Side chains at the interface of a flavodoxin minibinder

The target is a flavodoxin from Chloroflexota: MTAKIGIFFGSSTGCTERVANMIKNEIEATGLATCDVMVISAANAKLFSNYDFLMFGASTWNIGELQDDWGLTLPQLTSEGLKGKKVALFGCGDQFGYSNSFADAIGIIGDRITELGAETVGWIVPDSSYQFEFSRASFEGVLMGLPIDEDNQAALTPQRVVNWVHWVLEEFGLAPAVSAS

The starting design is a 63-residue minibinder: MRRSDAADRDKRRERRLADGRYDPEIEAGREDQLKPFVRRWLRQGPSGEAAELLEEIAAELLN

The two are predicted to dock like this:
Amino acid sequence: MTAKIGIFFGSSTGCTERVANMIKNEIEATGLATCDVMVISAANAKLFSNYDFLMFGASTWNIGELQDDWGLTLPQLTSEGLKGKKVALFGCGDQFGYSNSFADAIGIIGDRITELGAETVGWIVPDSSYQFEFSRASFEGVLMGLPIDEDNQAALTPQRVVNWVHWVLEEFGLAPAVSAS
Amino acid sequence: MRRSDAADRDKRRERRLADGRYDPEIEAGREDQLKPFVRRWLRQGPSGEAAELLEEIAAELLN
Repeated sequence: MTAKIGIFFGSSTGCTERVANMIKNEIEATGLATCDVMVISAANAKLFSNYDFLMFGASTWNIGELQDDWGLTLPQLTSEGLKGKKVALFGCGDQFGYSNSFADAIGIIGDRITELGAETVGWIVPDSSYQFEFSRASFEGVLMGLPIDEDNQAALTPQRVVNWVHWVLEEFGLAPAVSAS
Repeated sequence: MRRSDAADRDKRRERRLADGRYDPEIEAGREDQLKPFVRRWLRQGPSGEAAELLEEIAAELLN
């Protein structure tokens, strides 16, 4: 049976939705899983249990505020469909314009779903192209998900998505480890 | 292994305390979530810019 991945994103920005669709296309090109892409809402959160794995997309605005869909939905989430679920996080932000709150939404959501019993996957070690000063998504020098910066670094997005999707599929157990021969 | 890197971890924790963002339950949850990532990275033979950081984290969290 083919694994099912559910991608749930905040709906008010074009960036995070475009990235969600790029992620879907990369995953489905592997043939290892099918993907649905949906706006996050309390109603759509009832669908979490229909997926083997989840991905959450959230943009960071202003001084680390959640986008409206996530701001309304996150307090309503329960452990149903999240307990024991592997969830990978991503989202758009402006690391130079909001250098002290870059990708904060990833950290806020990641911490909440961890409290609800989810397993966060898709952590990355930021390379030198990430130059923000501070993020709530950062822990011990590692980011809790994939930030995308279309405002300043749009040319990096395709490779960031491809590399991250491959890594996340391995963490989902859908792709073999690098040393397969 | 790098023993001096434990002091750097303590400095990052102290910075979080100074910022008012420290919560021991959140910190413990993040440590538990980070451990599988570090273990998986180490099984793949880490290289490049991340290897030193991940080996440091492994020494602190997986011992």

The target site combines a hydrophobic patch (Trp123, Val125, Phe139, Val142, Met144, Trp167) with acidic residues (Asp111, Glu140, Glu170, Glu171) and the loop backbone around Arg136. The binder's second helix covers the patch, with further contacts from its first and third. All structures and binding effects here are computed, not measured, and may be mistaken.

Would you keep or drop a candidate with R16K and I26R? Binder Arg16 touches target Phe139 and forms a salt bridge with Glu140, while binder Ile26 grazes target Asp111 and Glu115.

Either way, predicted binding hardly shifts, so the starting design remains the current lead. Lys16 has no steady partner, and Arg26 rests against target Asp111. The loss and gain may offset each other.

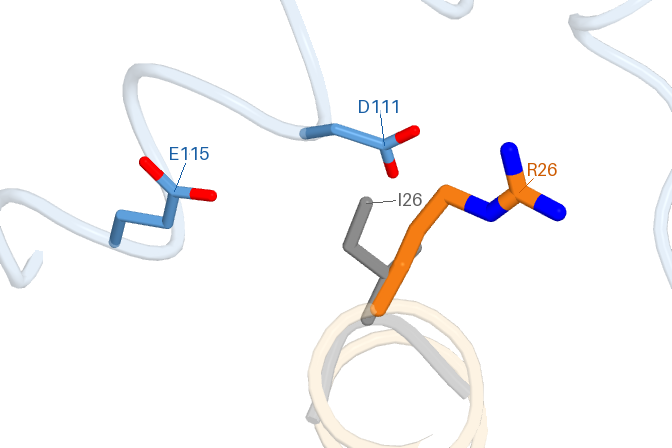
I26R near target Asp111 and Glu115, with the old side chain gray, the new one orange and target residues blue. Dashes in these pictures mark polar contacts in a single prediction; some don't hold up in repeat predictions, and the text doesn't count them.

Could D5P, W41A and L61Y cost the binder some of its predicted grip? Its Trp41 lies against target Trp167, while its Asp5 and Leu61 make no steady contact.

No, the predicted grip tightens greatly, and all three changes carry forward. Tyr61, in the third helix, hydrogen-bonds to target Glu140, Ala41 only brushes target Trp167, and Pro5 has no steady partner. Binder Arg40 switches its salt bridge from target Glu170 to Glu171. The tyrosine hydroxyl or the reduced bulk at position 41 may help, but their effects cannot be separated.

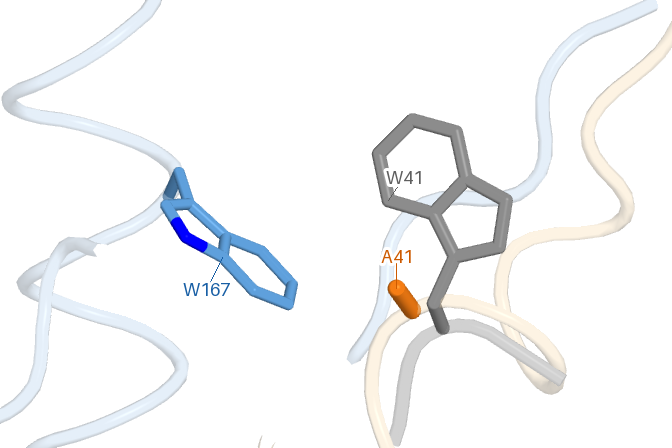
W41A beside target Trp167.

Does combining R12N with R30M improve modelled binding? Binder Arg12 pairs with target Glu140. Binder Arg30 pairs with target Asp111, touches Phe139 and Met144, and hydrogen-bonds to the backbone of Arg136 and Ser138.

Yes, predicted binding improves, and this becomes the current lead. Asn12 meets target Phe134 and the Ser138 backbone, while Met30 settles among target Gly110, Asp111, Trp123, Phe139 and Met144. Binder Arg3, Pro5 and Asp8 also gain contacts, so a better-seated first helix may contribute.

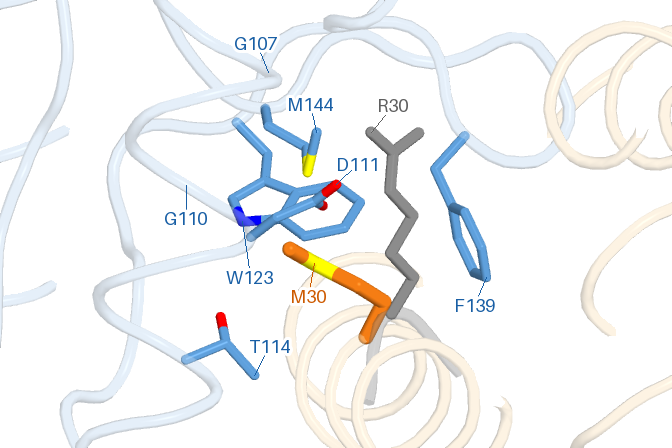
R30M among target Asp111, Trp123, Phe139 and Met144.

Consider N12R with R16L. Binder Asn12 contacts target Phe134 and Ser138, and binder Arg16 now holds target Asp111 and the Arg136 backbone. Do the changes raise, lower or preserve computed binding?

They raise it in the prediction, and both are kept. Arg12 takes over the salt bridge to target Asp111 and the bond to the Arg136 backbone, while Leu16 leans on that same target arginine. Position 12 may be the better place from which to supply this positive charge.

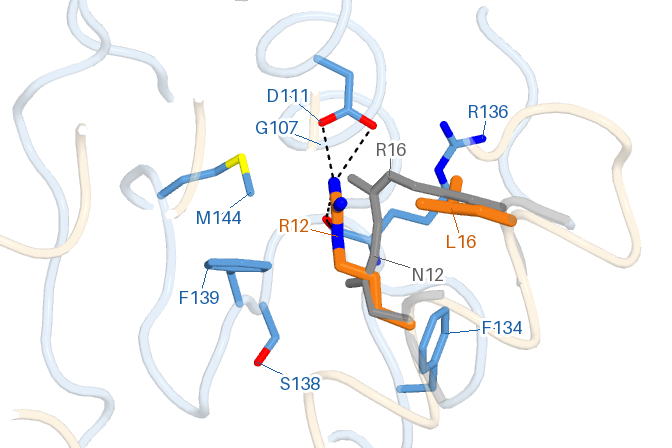
N12R and R16L near target Asp111, Phe134, Arg136 and Ser138.

True or false: D8S, R9H and R40P together are expected to favor binding. Binder Asp8 hydrogen-bonds to target Ser138 and the backbone of Glu140 and Gly141. Binder Arg9 pairs with target Glu140, and binder Arg40 with target Glu171 while resting on Trp167.

False; they are predicted to disfavor it strongly, and the current lead stands. No reliable bound arrangement emerges, so there are no new contacts to interpret. Proline probably disrupts the second helix, and the other changes may weaken the hold on the target loop.

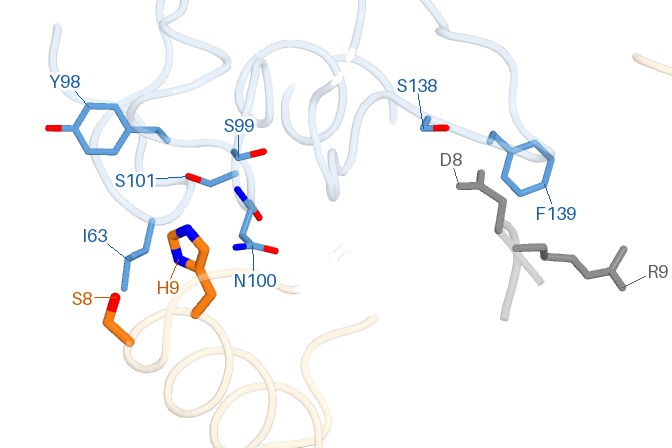
R9H and D8S, overlaid on the current lead's pose, with target Asn100, Ser138 and Phe139.

After D8R and R12Y, is the binder predicted to bind more or less avidly? Its Asp8 holds the target loop at Ser138, Glu140 and Gly141, and its Arg12 links target Asp111 with the Arg136 backbone.

Far less avidly, the prediction suggests, so neither is kept. Arg8 forms a salt bridge with target Glu140 and Tyr12 touches target Phe139, but the earlier hydrogen bonds and the bridge to Asp111 disappear. A new charge pair apparently cannot replace that network.

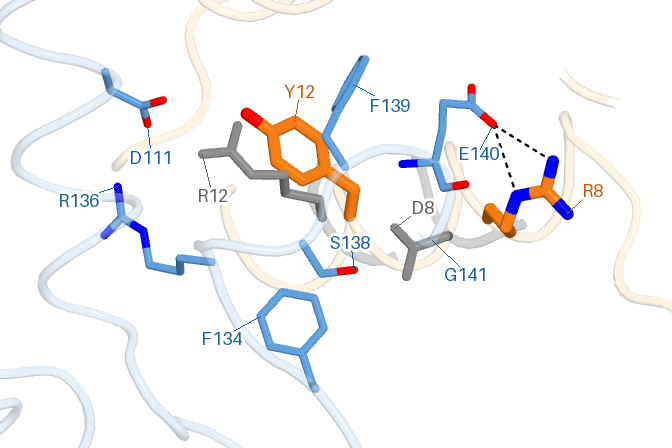
R12Y and D8R near target Asp111, Ser138, Phe139 and Glu140.

Would you keep or drop R15K with R40T? Binder Arg15 bonds to the backbone of target Asn100 and lies against Phe134, while binder Arg40 engages target Trp167 and Glu171.

Drop them; predicted binding suffers badly. The candidate cannot be placed reliably on the target. Threonine is short, uncharged and a poor helix former, and lysine lacks arginine's flat hydrogen-bonding group, so either could be responsible.

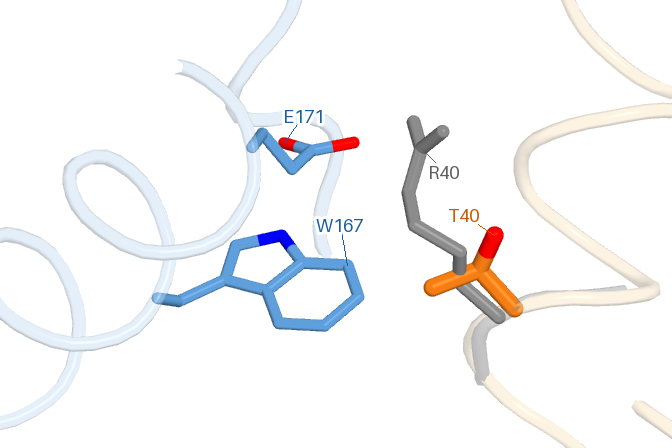
R40T with target Trp167 and Glu171.

Could G29S and L34F loosen the binder's predicted grip? In its second helix, Gly29 skims target Thr114, and Leu34 sits against target Trp123, Phe139 and Glu140.

Yes, the modelled grip loosens, and the changes are dropped. Ser29 still makes only glancing contact. Phe34 also reaches target Val142, but binder Glu27, Arg40 and Ile57 lose contacts, suggesting that the rigid ring disturbs the surrounding fit.

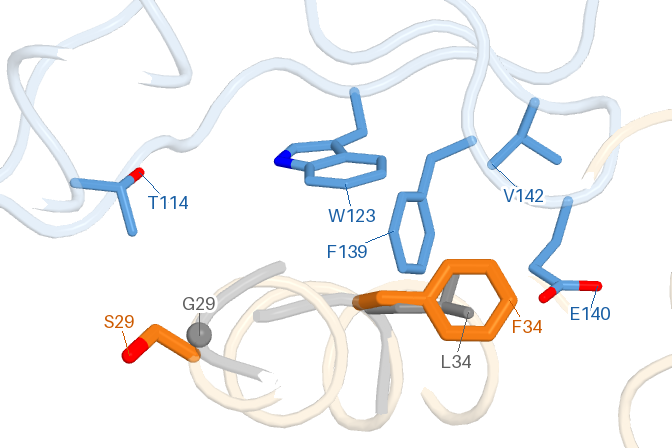
L34F and G29S near target Thr114, Trp123, Phe139 and Val142.

Do K11S, R21T and Q44A improve computed binding? Binder Lys11 touches target Phe134, binder Arg21 sits near the like-charged target Arg136, and binder Gln44 meets target Trp167.

No, they are predicted to be roughly neutral, and the current lead stays. Ser11 and Thr21 scarcely reach the target, while Ala44 contacts target Ala180 and forms a hydrogen bond between backbones. Relief of repulsion may balance the lost packing.

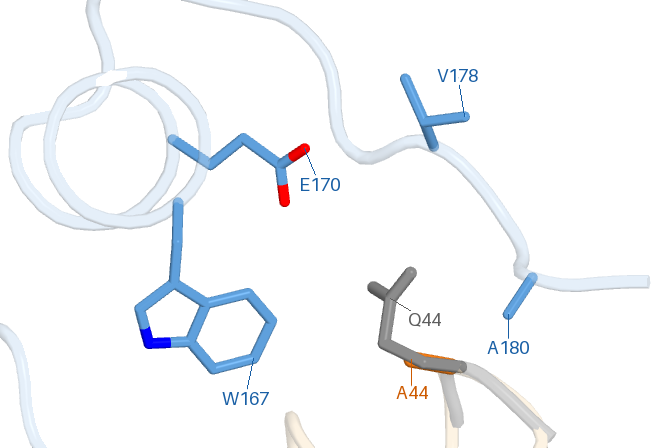
Q44A near target Trp167, Val178 and Ala180.

Consider R9N with R15W. Binder Arg9 forms a salt bridge with target Glu140, and binder Arg15 contacts target Phe134 and the Asn100 backbone. Is modelled binding raised, lowered or preserved?

Predicted binding is lowered sharply, and neither change is kept. Asn9 touches target Phe139 and Glu140, and Trp15 lies against target Phe134 and Arg136. The salt bridge and backbone hydrogen bond are gone, and surface contact alone seems a poor substitute.

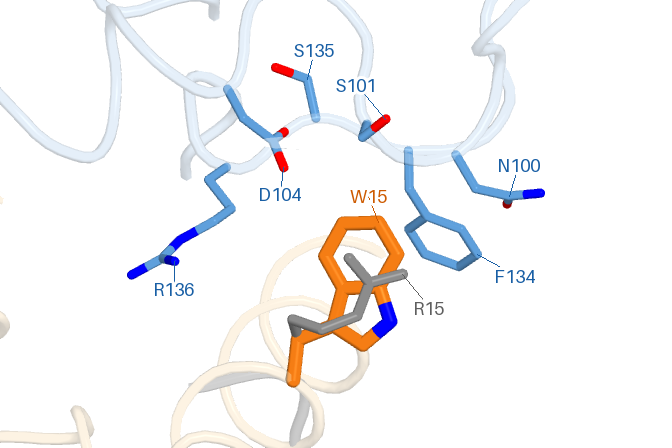
R15W near target Asn100, Phe134 and Arg136.

True or false: relative to the current lead, M30R, E31A and L34M are expected to favor binding. Binder Met30, Glu31 and Leu34 all touch target Phe139. Met30 also meets target Gly110, Asp111, Thr114, Trp123 and Met144, and Leu34 meets target Trp123 and Glu140.

True, as computed, and all three carry forward. Arg30 takes the salt bridge to target Asp111 from binder Arg12, and both arginines bond to the target backbone at Arg136 and Ser138. Ala31 still touches target Phe139, and Met34 adds target Val142. The extra hydrogen bonds may help, and flexible methionine may fit more easily than phenylalanine, though no change is isolated.

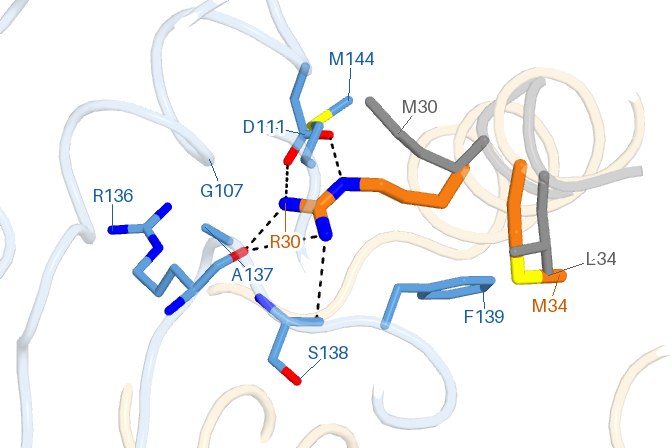
M30R and L34M with target Asp111, Arg136, Ser138 and Phe139.

After R21S and Q44A, is modelled binding more or less avid? Binder Arg21 lies near target Arg136, and binder Gln44 rests on target Trp167.

Apparently neither; predicted binding looks unchanged, and the current lead holds. Ser21 hydrogen-bonds to target Arg136, which also pairs with binder Asp19, and Ala44 meets target Ser179 and Ala180. Binder Arg12 loses a hydrogen bond and Arg40 its salt bridge, perhaps cancelling the gains.

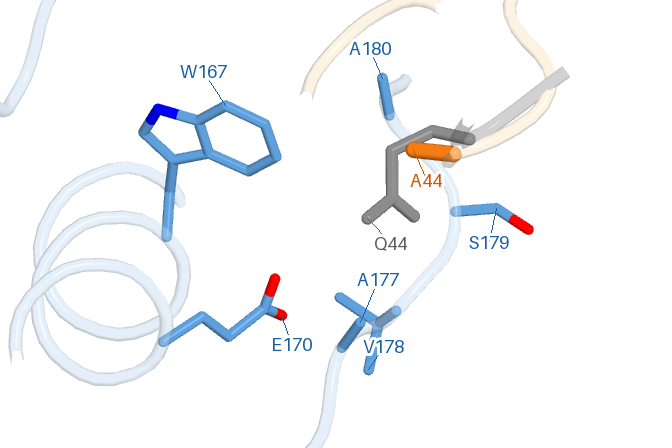
Q44A near target Trp167, Ser179 and Ala180.

Would you keep or drop A31E with Q44A? Binder Ala31 touches target Phe139, and binder Gln44 touches target Trp167.

Either way, expected binding stays about level, so the current lead remains. Glu31 also touches target Phe139, and Ala44 brushes the target's tail. This suggests that the earlier gain owes more to binder position 30 or 34 than to 31.

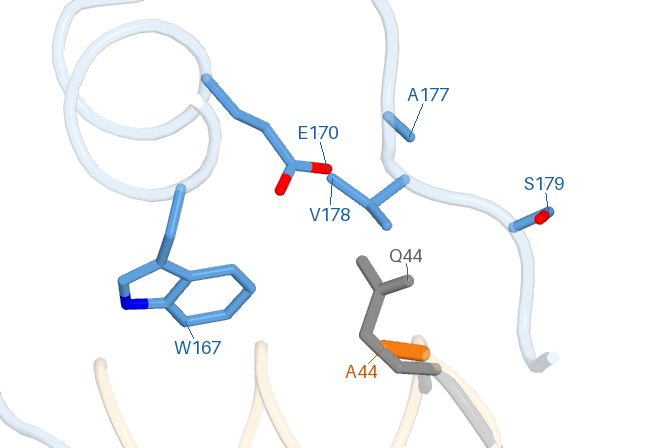
Q44A beside target Trp167, Val178 and Ser179.

Could Q33E and Q44R cost the binder some of its modelled grip? Binder Gln33 lies against target Thr114, Glu119 and Trp123 and hydrogen-bonds to Ala118 and Thr120. Binder Gln44 contacts target Trp167.

No, the predicted grip stays much as before, and the changes are not adopted. Glu33 keeps its bonds to target Thr120 but loses Ala118 and Glu119. Arg44 retains target Trp167 and adds a salt bridge to Glu170, which may compensate.

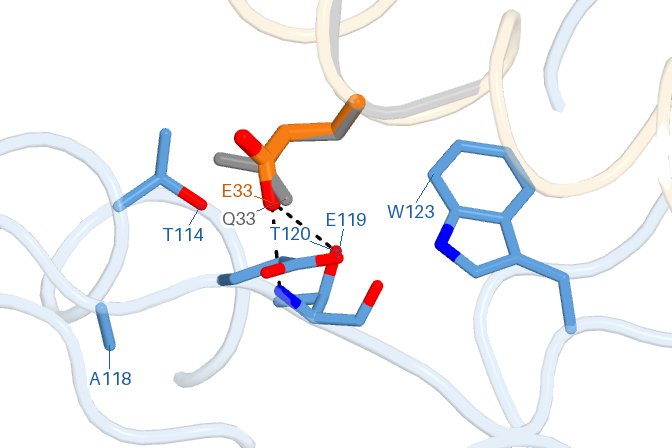
Q33E among target Thr114, Ala118, Glu119, Thr120 and Trp123.

Does Q44A with A50E improve predicted binding? Binder Gln44 leans on target Trp167, while binder Ala50, in the third helix, just reaches target Val125.

No, the computed effect is roughly neutral, and the current lead is retained. Glu50 sits against target Val125, Ala44 grazes target Ser179 and Ala180, and binder Arg40 loses its salt bridge. Both changed positions seem to be tolerant edges of the interface.

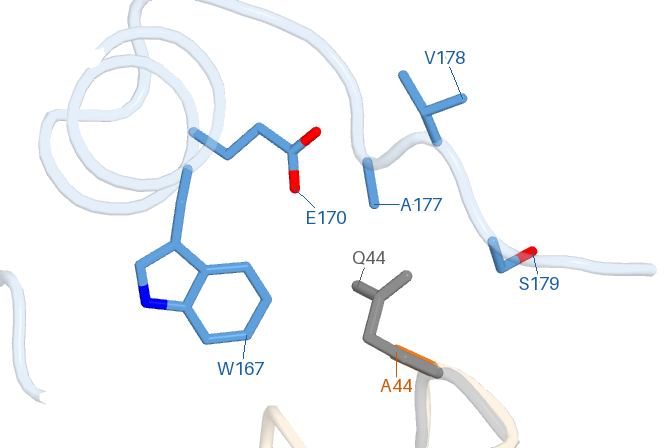
Q44A with target Trp167, Glu170 and Ser179.

The best design overall, predicted to bind far better than the start, carries D5P, R16L, E31A, L34M, W41A and L61Y: MRRSPAADRDKRRERLLADGRYDPEIEAGRADQMKPFVRRALRQGPSGEAAELLEEIAAEYLN

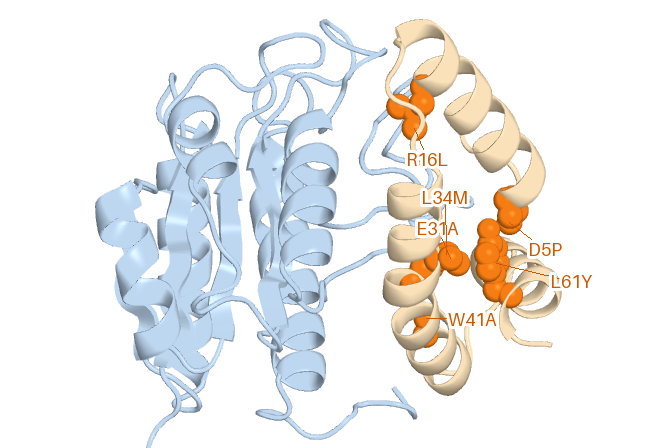
The final complex, with the target pale blue, the binder pale orange and side chains that differ from the start as orange spheres.

The predictions favor a binder that surrounds the target's hydrophobic patch with well-placed polar groups. In the binder's first helix, they favor Asp8 and Arg12 for hydrogen bonds to the target loop, Arg9 for target Glu140, and Arg15 for the target Asn100 backbone. In its second helix, Arg30 and Arg40 pair with target Asp111 and Glu171, Gln33 bonds to target Thr120, and the nonpolar Met34 and Phe37 cover the patch, although Phe37 is never varied. Binder Pro5, a small residue at 41 and a hydrogen-bonding Tyr61 are favored as a group, while positions 21, 31, 44 and 50 appear tolerant.

Judging from changes made in combination, the predictions favor avoiding an aromatic ring at binder position 34, proline or threonine at 40, and replacements that strip positions 8, 9, 12 and 15 of their hydrogen bonds or salt bridges.